# Profilin minibinder: reading the interface one mutation at a time

The target here is profilin, a small protein best known for binding actin. The binder is a 63-residue minibinder: two helices joined by a loop.

Target (profilin): MSWQSYVDDQLVSSGQVDGAAIIGVDDGSIWATSHTDGFQIRQGEGSGAVELFKHPEDVFNRGITLNGMKYMGIKGDERSIYAKKGATGVALVKTNQTILIAHYNEKMLPGNAAVVTERLGDYLLENGY

Starting design (binder): SDEEREYYEREIELFLSQAAEFRERRAAAGEPSGELVYDAEESRNYRALAKVLNEFVEWLDRQ

Modelled complex:
């Protein structure tokens, strides 16, 4: 299964997120993206996410910026960062080689969005990624 | 309150830890996951995680 098919088939097609991307943990480069009009990883945001995972507690004070939008942390540890902006939000899940990034809109449930992202993260870890 | 927040954070961590245990058991048994298919116990665990996260976000919105 390709990196793009993980984004398309496992994240977006679940109906629990409206946009998603996978970035590499070394430099935050984009390995796959859903190309969602309302959610695009902008220049510098991938590496910002990588840096945030070095001190994940900072998400509570500084937030994380994705698609030019600032999301304030509700949970942050070395594995996962959840952050929200009103009724929308993001879940970030770090594996050995990747950070999975998913966005949910106001018609979606934050926990459901986080779980589909965590499930894919667990699968990648189990398969050496 | 701080106690309520800690309750949600502990529950979230419990379910995430259990997911990691399922992965470790499969690895120890030599049964790698070939597809994104989970047995009933794992599926219940992820559903519980989703539920507690949804409750936590609702709780945060009331604070």
């Amino acid at each position: 299964m390709s990196w793009q098919s993980y984004v398309d088939d496992q994240l977006v097609s679940s109906g629990q997120v409206d946009g998603a991307a996978i970035i590499g943990v070394d430099d935050g480069s984009i390995w796959a993206t859903s190309h969602t009009d309302g959610f695009q990883i902008r220049q510098g945001e991938g590496s910002g996410a990588v840096e945030l995972f070095k001190h994940p507690e900072d998400v509570f004070n500084r937030g994380i910026t994705l698609n030019g939008m600032k999301y304030m942390g509700i949970k942050g540890d070395e594995r996962s960062i959840y952050a929200k902006k009103g009724a929308t939000g993001v879940a970030l899940v770090k594996t050995n080689q990747t950070i999975l990034i998913a966005h949910y809109n106001e018609k979606m449930l934050p926990g459901n969005a986080a779980v589909v992202t965590e499930r894919l993260g667990d699968y990648l870890l189990e398969n050496g990624y | 309150s701080d106690e309520e927040r800690e309750y949600y954070e502990r529950e979230i961590e419990l379910f995430l830890s259990q997911a990691a245990e399922f992965r470790e058991r499969r690895a120890a048994a030599g049964e790698p996951s070939g597809e994104l298919v989970y047995d009933a116990e794992e599926s219940r665990n992820y559903r519980a995680l989703a539920k507690v996260l949804n409750e936590f976000v609702e709780w945060l919105d009331r604070q």

Every pose and every binding verdict below comes out of structure prediction; nothing has been measured at the bench.

In the starting model, helix 1 of the binder lies along a charged stretch of profilin. Binder I12 packs against target K75, L16 against E118, and R23 and R26 form salt bridges with D122 and E126. The loop covers the end of the target's last helix, with S33 near E126 and N127, and L36 against Q10, L120 and Y123. Helix 2 supplies a greasier face: L49 and A50 sit on V115, L53 on Y82 and G111, and V57 on K84 and P110. Polar contacts frame that face, with Y46 bonding to D122, N54 to G111 and N112, and D61 to K84.

Each round mutates the incumbent, meaning the best design so far, and compares the result with it.

## The connecting loop and the middle of helix 1

Round 1 combines G34Y in the loop with F56M in helix 2. The pair is predicted to diminish binding severely, so the incumbent stays. In the incumbent, G34 only grazes target Y123 and F56 only grazes I74. The variant has no reliable predicted pose, so its new contacts can't be read. One possible reason is that a bulky tyrosine doesn't fit where glycine had no side chain at all, but the two mutations aren't separated.

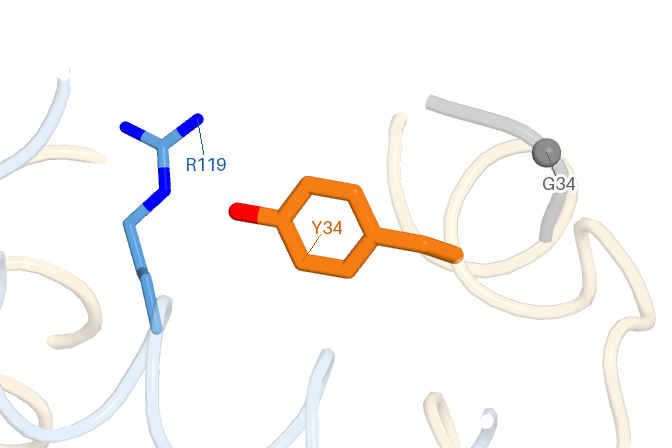
G34Y laid onto the earlier design's pose, with the old side chain in gray, the new one in orange and target residue R119 in blue. Only one of the repeated predictions is pictured each time, with dashes for its possible hydrogen bonds; a bond that most other predictions lack is treated as absent in the text.

Round 2 is a single loop mutation, S33Q. It is predicted to boost binding, and Q33 is carried forward. S33 packed against target E126 and made a backbone hydrogen bond to N127. With Q33, the binder's backbone bonds to both E126 and N127. The extra bond may explain the predicted gain, though the contacts show no specific job for the glutamine side chain itself.

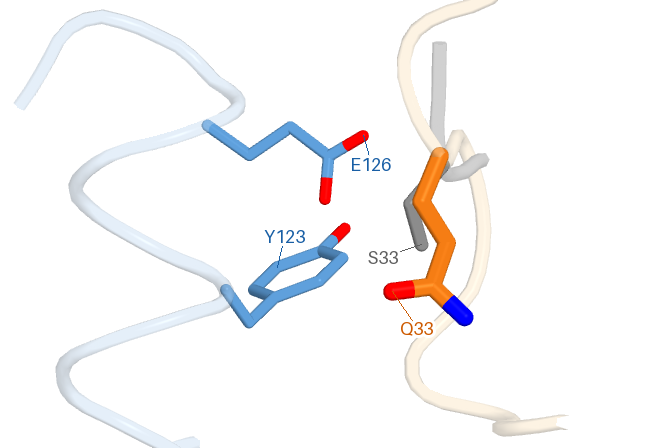
S33Q in the loop, shown with target residues Y123 and E126.

Round 3 puts arginine at two positions, I12R in helix 1 and Q33R in the loop. Together they are computed to be strongly unfavorable, and the incumbent keeps I12 and Q33. I12 rests on target K75, while Q33 holds the two backbone bonds just described. No trustworthy pose comes back. Arginine at 12 would bring a positive charge close to the positive K75, a likely problem, but Q33R may share the blame.

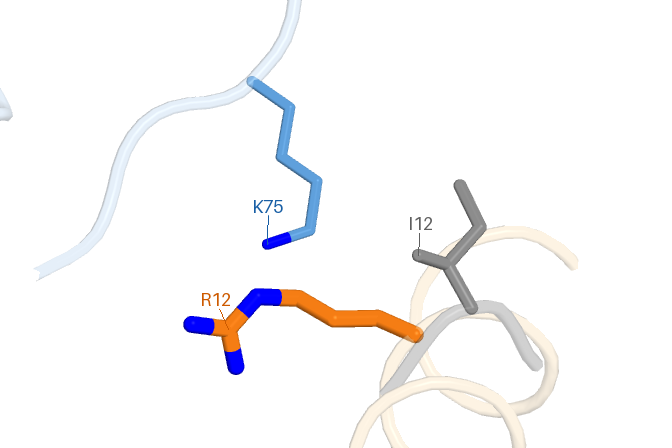
I12R laid onto the earlier design's pose, shown with target residue K75.

## The V115 surface and its neighbors

Round 4 joins E35A in the loop to A50L in helix 2. The prediction is heavily deleterious, and neither mutation is kept. Residue 35 makes only slight contact with target Y123 before and after. A50 packs on V115, and L50 reaches N112 as well. More contact doesn't mean a better prediction here; the larger side chain may crowd a tight spot, though E35A came along with it.

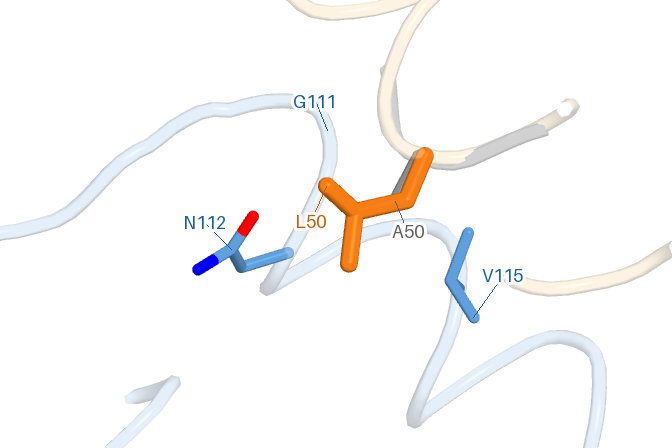
A50L in helix 2, shown with target residues G111, N112 and V115.

Round 5 pairs R26T in helix 1 with Y46G in helix 2. This is predicted to diminish binding by a wide margin, leaving the incumbent in place. R26 packs on target E126 and forms a salt bridge with it; Y46 packs on V115 and R119 and hydrogen-bonds to D122. The variant's pose is too uncertain to read. Threonine has no charge to offer E126 and glycine has no side chain to offer V115, so either loss could matter.

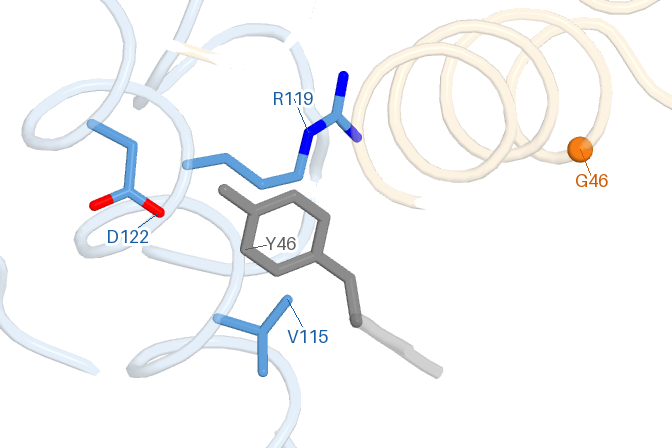
Y46G laid onto the earlier design's pose, shown with target residues V115, R119 and D122.

Round 6 makes two conservative swaps, L16I in helix 1 and E35D in the loop. Even so, the pair is computed to be highly unfavorable and is dropped. I16 still packs on target E118, as L16 did, and D35 touches Y123 as lightly as E35. What disappears lies elsewhere: R26 no longer packs on E126, and Q33 loses its backbone bond to that residue. The contacts don't say which swap causes this.

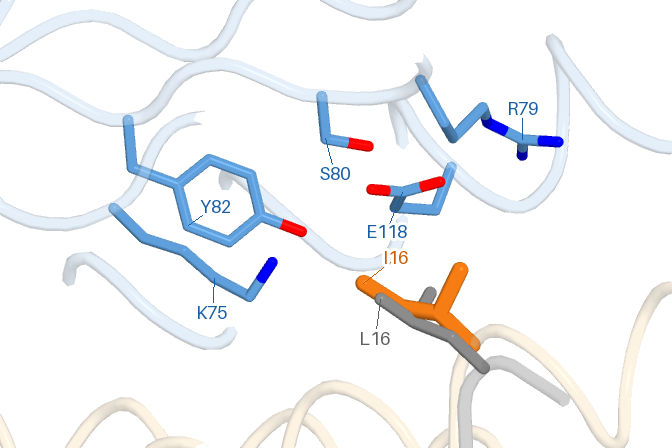
L16I in helix 1, shown with target residues K75, R79, S80, Y82 and E118.

## The loop again, with Y46 across from it

Round 7 changes two loop residues, Q33S and L36M. The combination is predicted to be neutral, and the incumbent is retained. S33 is left with slight contact to target Y123 and N127, without the two backbone bonds of Q33. M36, meanwhile, packs on R119 and L120 in addition to the Q10 and Y123 that L36 touches. The wider packing may offset the lost bonds, but only separate tests could show it.

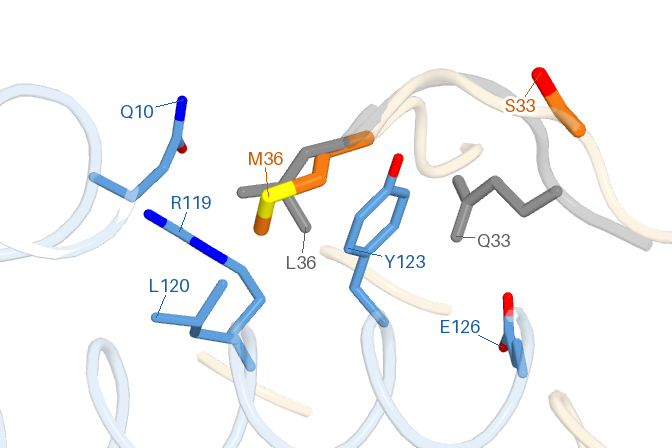
L36M and Q33S in the loop, shown with target residues Q10, R119, L120, Y123 and E126.

Round 8 brings together Q33A in the loop and Y46Q in helix 2. It is predicted to be deleterious, and strongly so; Q33 and Y46 remain. A33 packs on target E126 but keeps a backbone bond only to N127. Q46 still packs on V115 and R119, yet the hydrogen bond to D122 is gone. Binder Y38 also loses its bond to the backbone of R119. Losing polar contacts at several points fits the result, without showing which mutation weighs more.

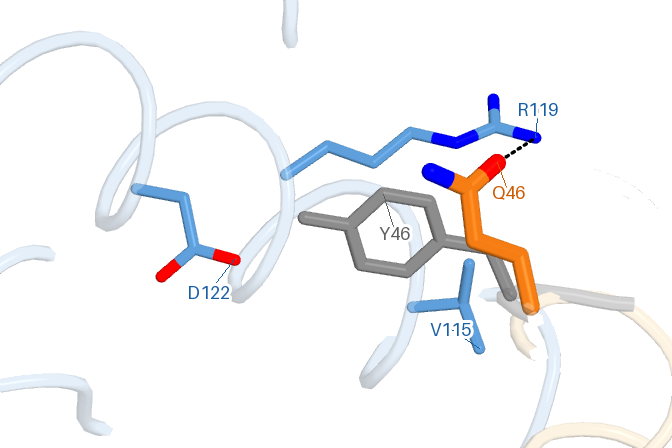
Y46Q in helix 2, shown with target residues V115, R119 and D122.

## The charged face of helix 1 and the loop beside it

Round 9 introduces two acids, R5D in helix 1 and A50E in helix 2. The forecast is a large loss of binding, so both are discarded. The side chain of R5 hydrogen-bonds to the backbone of target I74, and A50 packs on V115. No dependable pose is predicted for the variant. A charged glutamate is a poor match for greasy V115, which may contribute, as may the reversed charge at position 5.

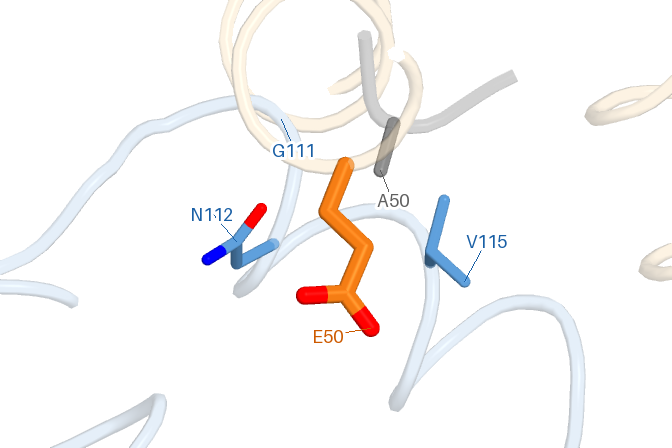
A50E laid onto the earlier design's pose, shown with target residues G111, N112 and V115.

Round 10 tests R23N in helix 1 on its own. By itself it is predicted to diminish binding greatly, and R23 stays. R23 packs on target D122 and E126 and forms a salt bridge with D122, despite sitting near the like-charged R79. N23 still packs on both acids and hydrogen-bonds to D122, but it is neutral, so the salt bridge is lost. That missing charge is the likeliest reason.

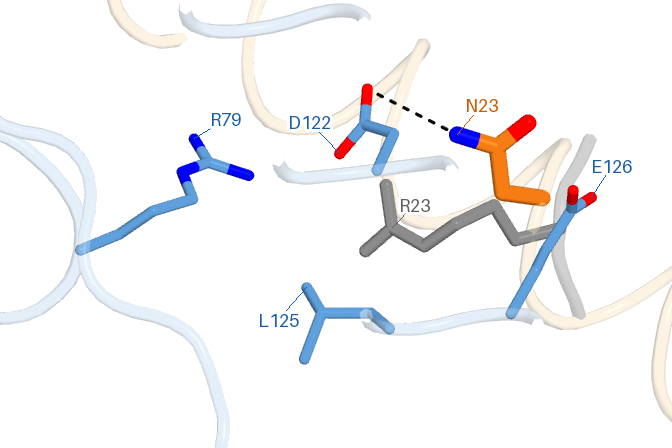
R23N in helix 1, shown with target residues R79, D122, L125 and E126.

Round 11 returns to two earlier positions with R26Q and Y46G. This pair, too, is computed to be very unfavorable, and the incumbent is unchanged. Glutamine is longer than the threonine tried before at 26, but it is still uncharged and can't replace the salt bridge to target E126. Y46G again removes the ring that packs on V115 and R119. The pose is unreliable, and since Y46G is present both times, R26 has not been tested alone.

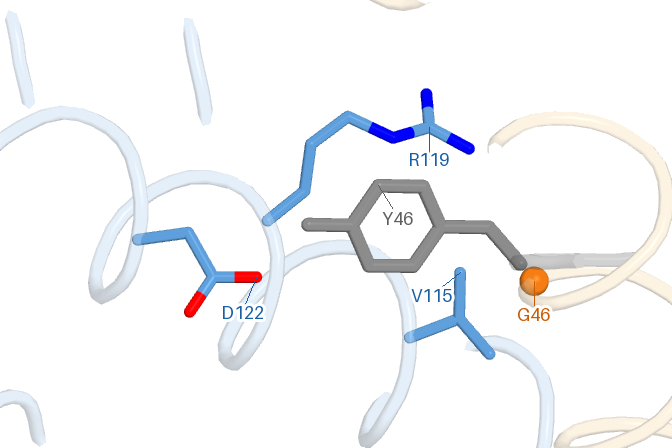
Y46G in helix 2, shown with target residues V115, R119 and D122.

Round 12 is a lone loop mutation, L36P. It is predicted to be markedly deleterious, so L36 is kept. L36 packs on target Q10 and Y123; P36 keeps only Y123. Q33 also loses its backbone bond to E126, while F56 gains packing on I74. Proline is smaller than leucine and more rigid, which may cost both side-chain contact and the loop's shape.

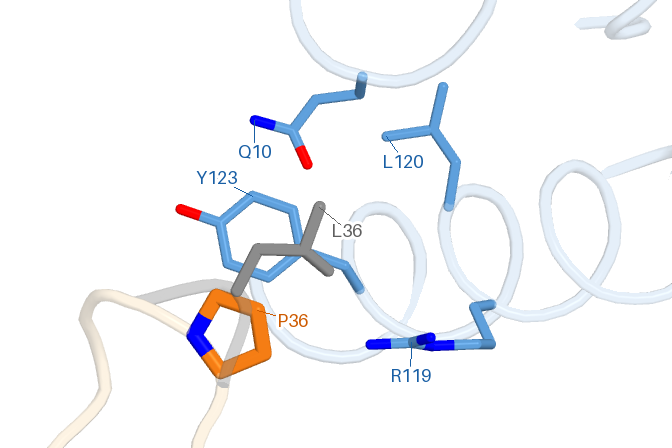
L36P in the loop, shown with target residues Q10, R119, L120 and Y123.

Round 13 combines R23Q in helix 1 with E31A near the loop. Binding is again predicted to fall sharply, and neither mutation is adopted. Q23 packs on target D122 but has no salt bridge and no longer packs on E126. E31 had only light contact with E126, and A31 has none that holds. Both of Q33's backbone bonds vanish as well. As with R23N, losing the positive charge is a plausible cause, though E31A clouds this test.

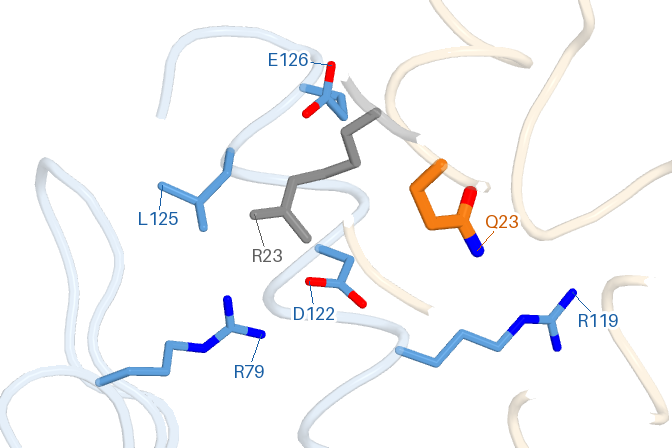
R23Q in helix 1, shown with target residues R79, R119, D122, L125 and E126.

## Helix 2 against Y82, G111 and V115

Round 14 lengthens one side chain with N54Q. The change is computed to be strongly unfavorable, and N54 stays. Its side chain hydrogen-bonds to the backbone of target G111, and it also bonds to N112. Glutamine carries the same amide group on a longer chain, yet no confident placement results. Length is the main difference, so the site probably has little room for it.

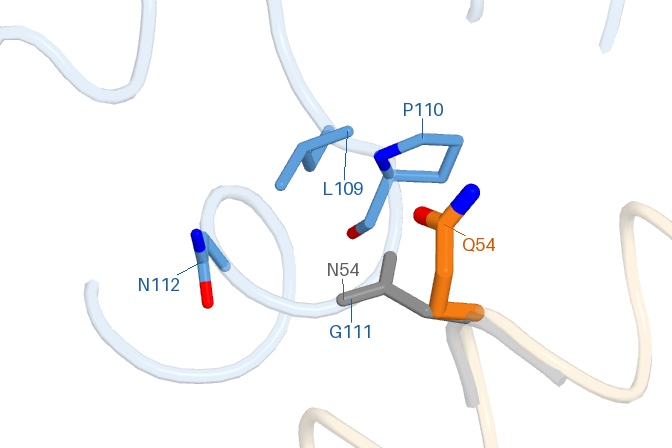
N54Q in helix 2, shown with target residues L109, P110, G111 and N112.

Round 15 sets E35K in the loop beside L53Q in helix 2. The outcome is predicted to be deleterious by a large margin, and the incumbent holds. Q53 packs on target Y82 and G111 just as L53 does, but it places a polar group where a greasy one was. K35 adds only a faint touch on E126, while R26's packing there and both of Q33's backbone bonds are lost. The polar swap is a reasonable suspect, not an isolated one.

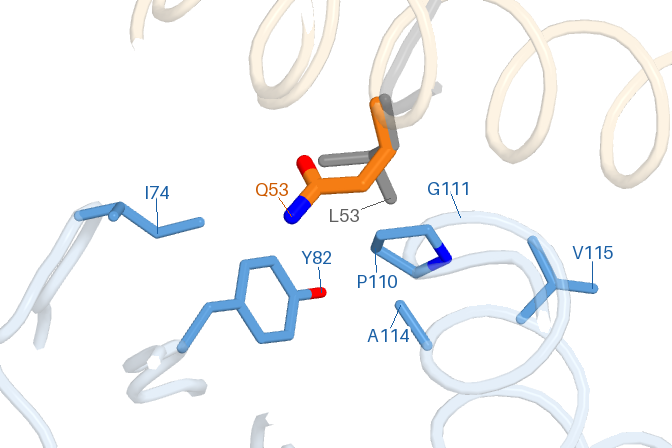
L53Q in helix 2, shown with target residues I74, Y82, P110, G111, A114 and V115.

Round 16 enlarges a single side chain with L49F. It is predicted to diminish binding substantially, so L49 remains. L49 packs on target V115 alone, whereas F49 also reaches Y82, A114 and E118. Against that, A50 shifts from V115 to G111, N54 loses its bond to N112, and Q33 loses one to E126. The bulkier ring may disturb its neighbors more than its own contacts repay.

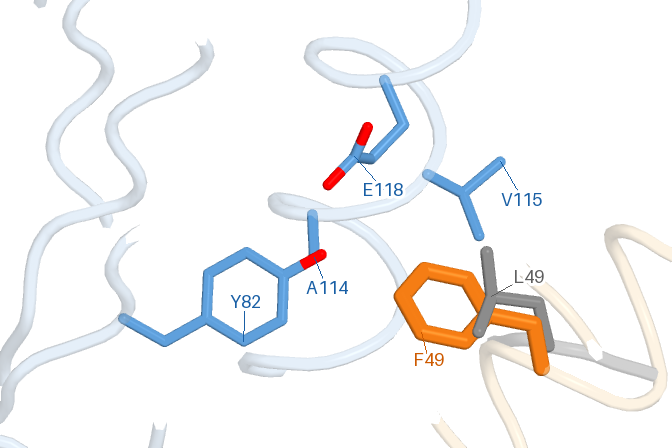
L49F in helix 2, shown with target residues Y82, A114, V115 and E118.

Round 17 brings in isoleucine twice, A27I in helix 1 and L53I in helix 2. Together they are predicted to be beneficial, and both are carried forward. A27 had no steady contact with the target, while I27 packs on E126. I53 keeps L53's packing on Y82 and G111. Elsewhere, A50 adds G111 and F56 adds I74. The added contact around I27 may help, but the two mutations are never tested apart.

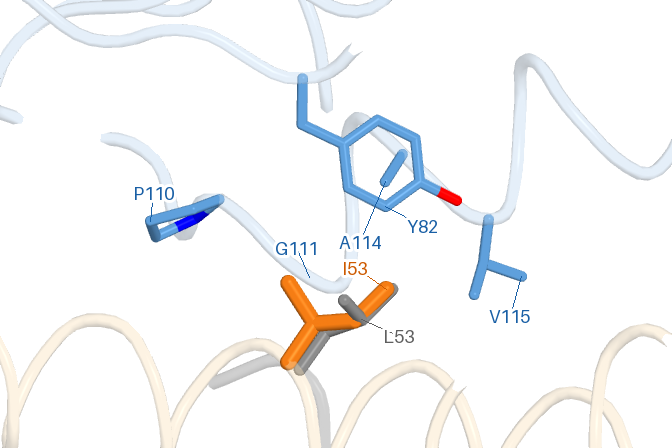
L53I in helix 2, shown with target residues Y82, P110, G111, A114 and V115.

## The best design and what this surface wants

The best design carries S33Q, A27I and L53I, and is predicted to bind better than the start.

Best design (binder): SDEEREYYEREIELFLSQAAEFRERRIAAGEPQGELVYDAEESRNYRALAKVINEFVEWLDRQ

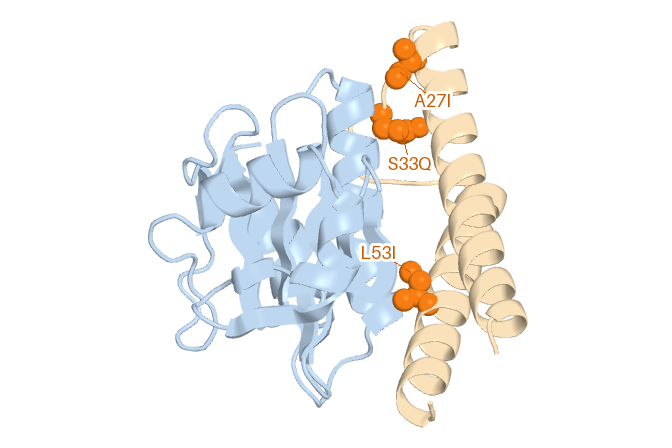
The whole final complex, with profilin in pale blue, the binder in pale orange and the side chains that differ from the start as orange spheres.

On helix 1, the predictions favor a positive side chain at 23, facing target D122: both neutral replacements score poorly, one of them tested alone. Arginine at 26, facing E126, looks similar, but its evidence is always mixed with Y46G. Position 12 seems to suit a greasy residue rather than a positive one beside K75, again from a paired test.

In the loop, leucine at 36 is favored over proline, and methionine may be tolerated. Glutamine at 33 is predicted to improve on serine, apparently through the binder's backbone bonds to E126 and N127.

On helix 2, size matters as much as polarity. The predictions favor asparagine at 54 over the longer glutamine, and leucine at 49 over phenylalanine. Keeping 50 small, 53 greasy and 46 a tyrosine also looks wise, though those tests all came in pairs.

The broader lesson is to avoid neutralizing the arginine that meets D122, and to distrust bulk added to the V115 face merely because it touches more of the target.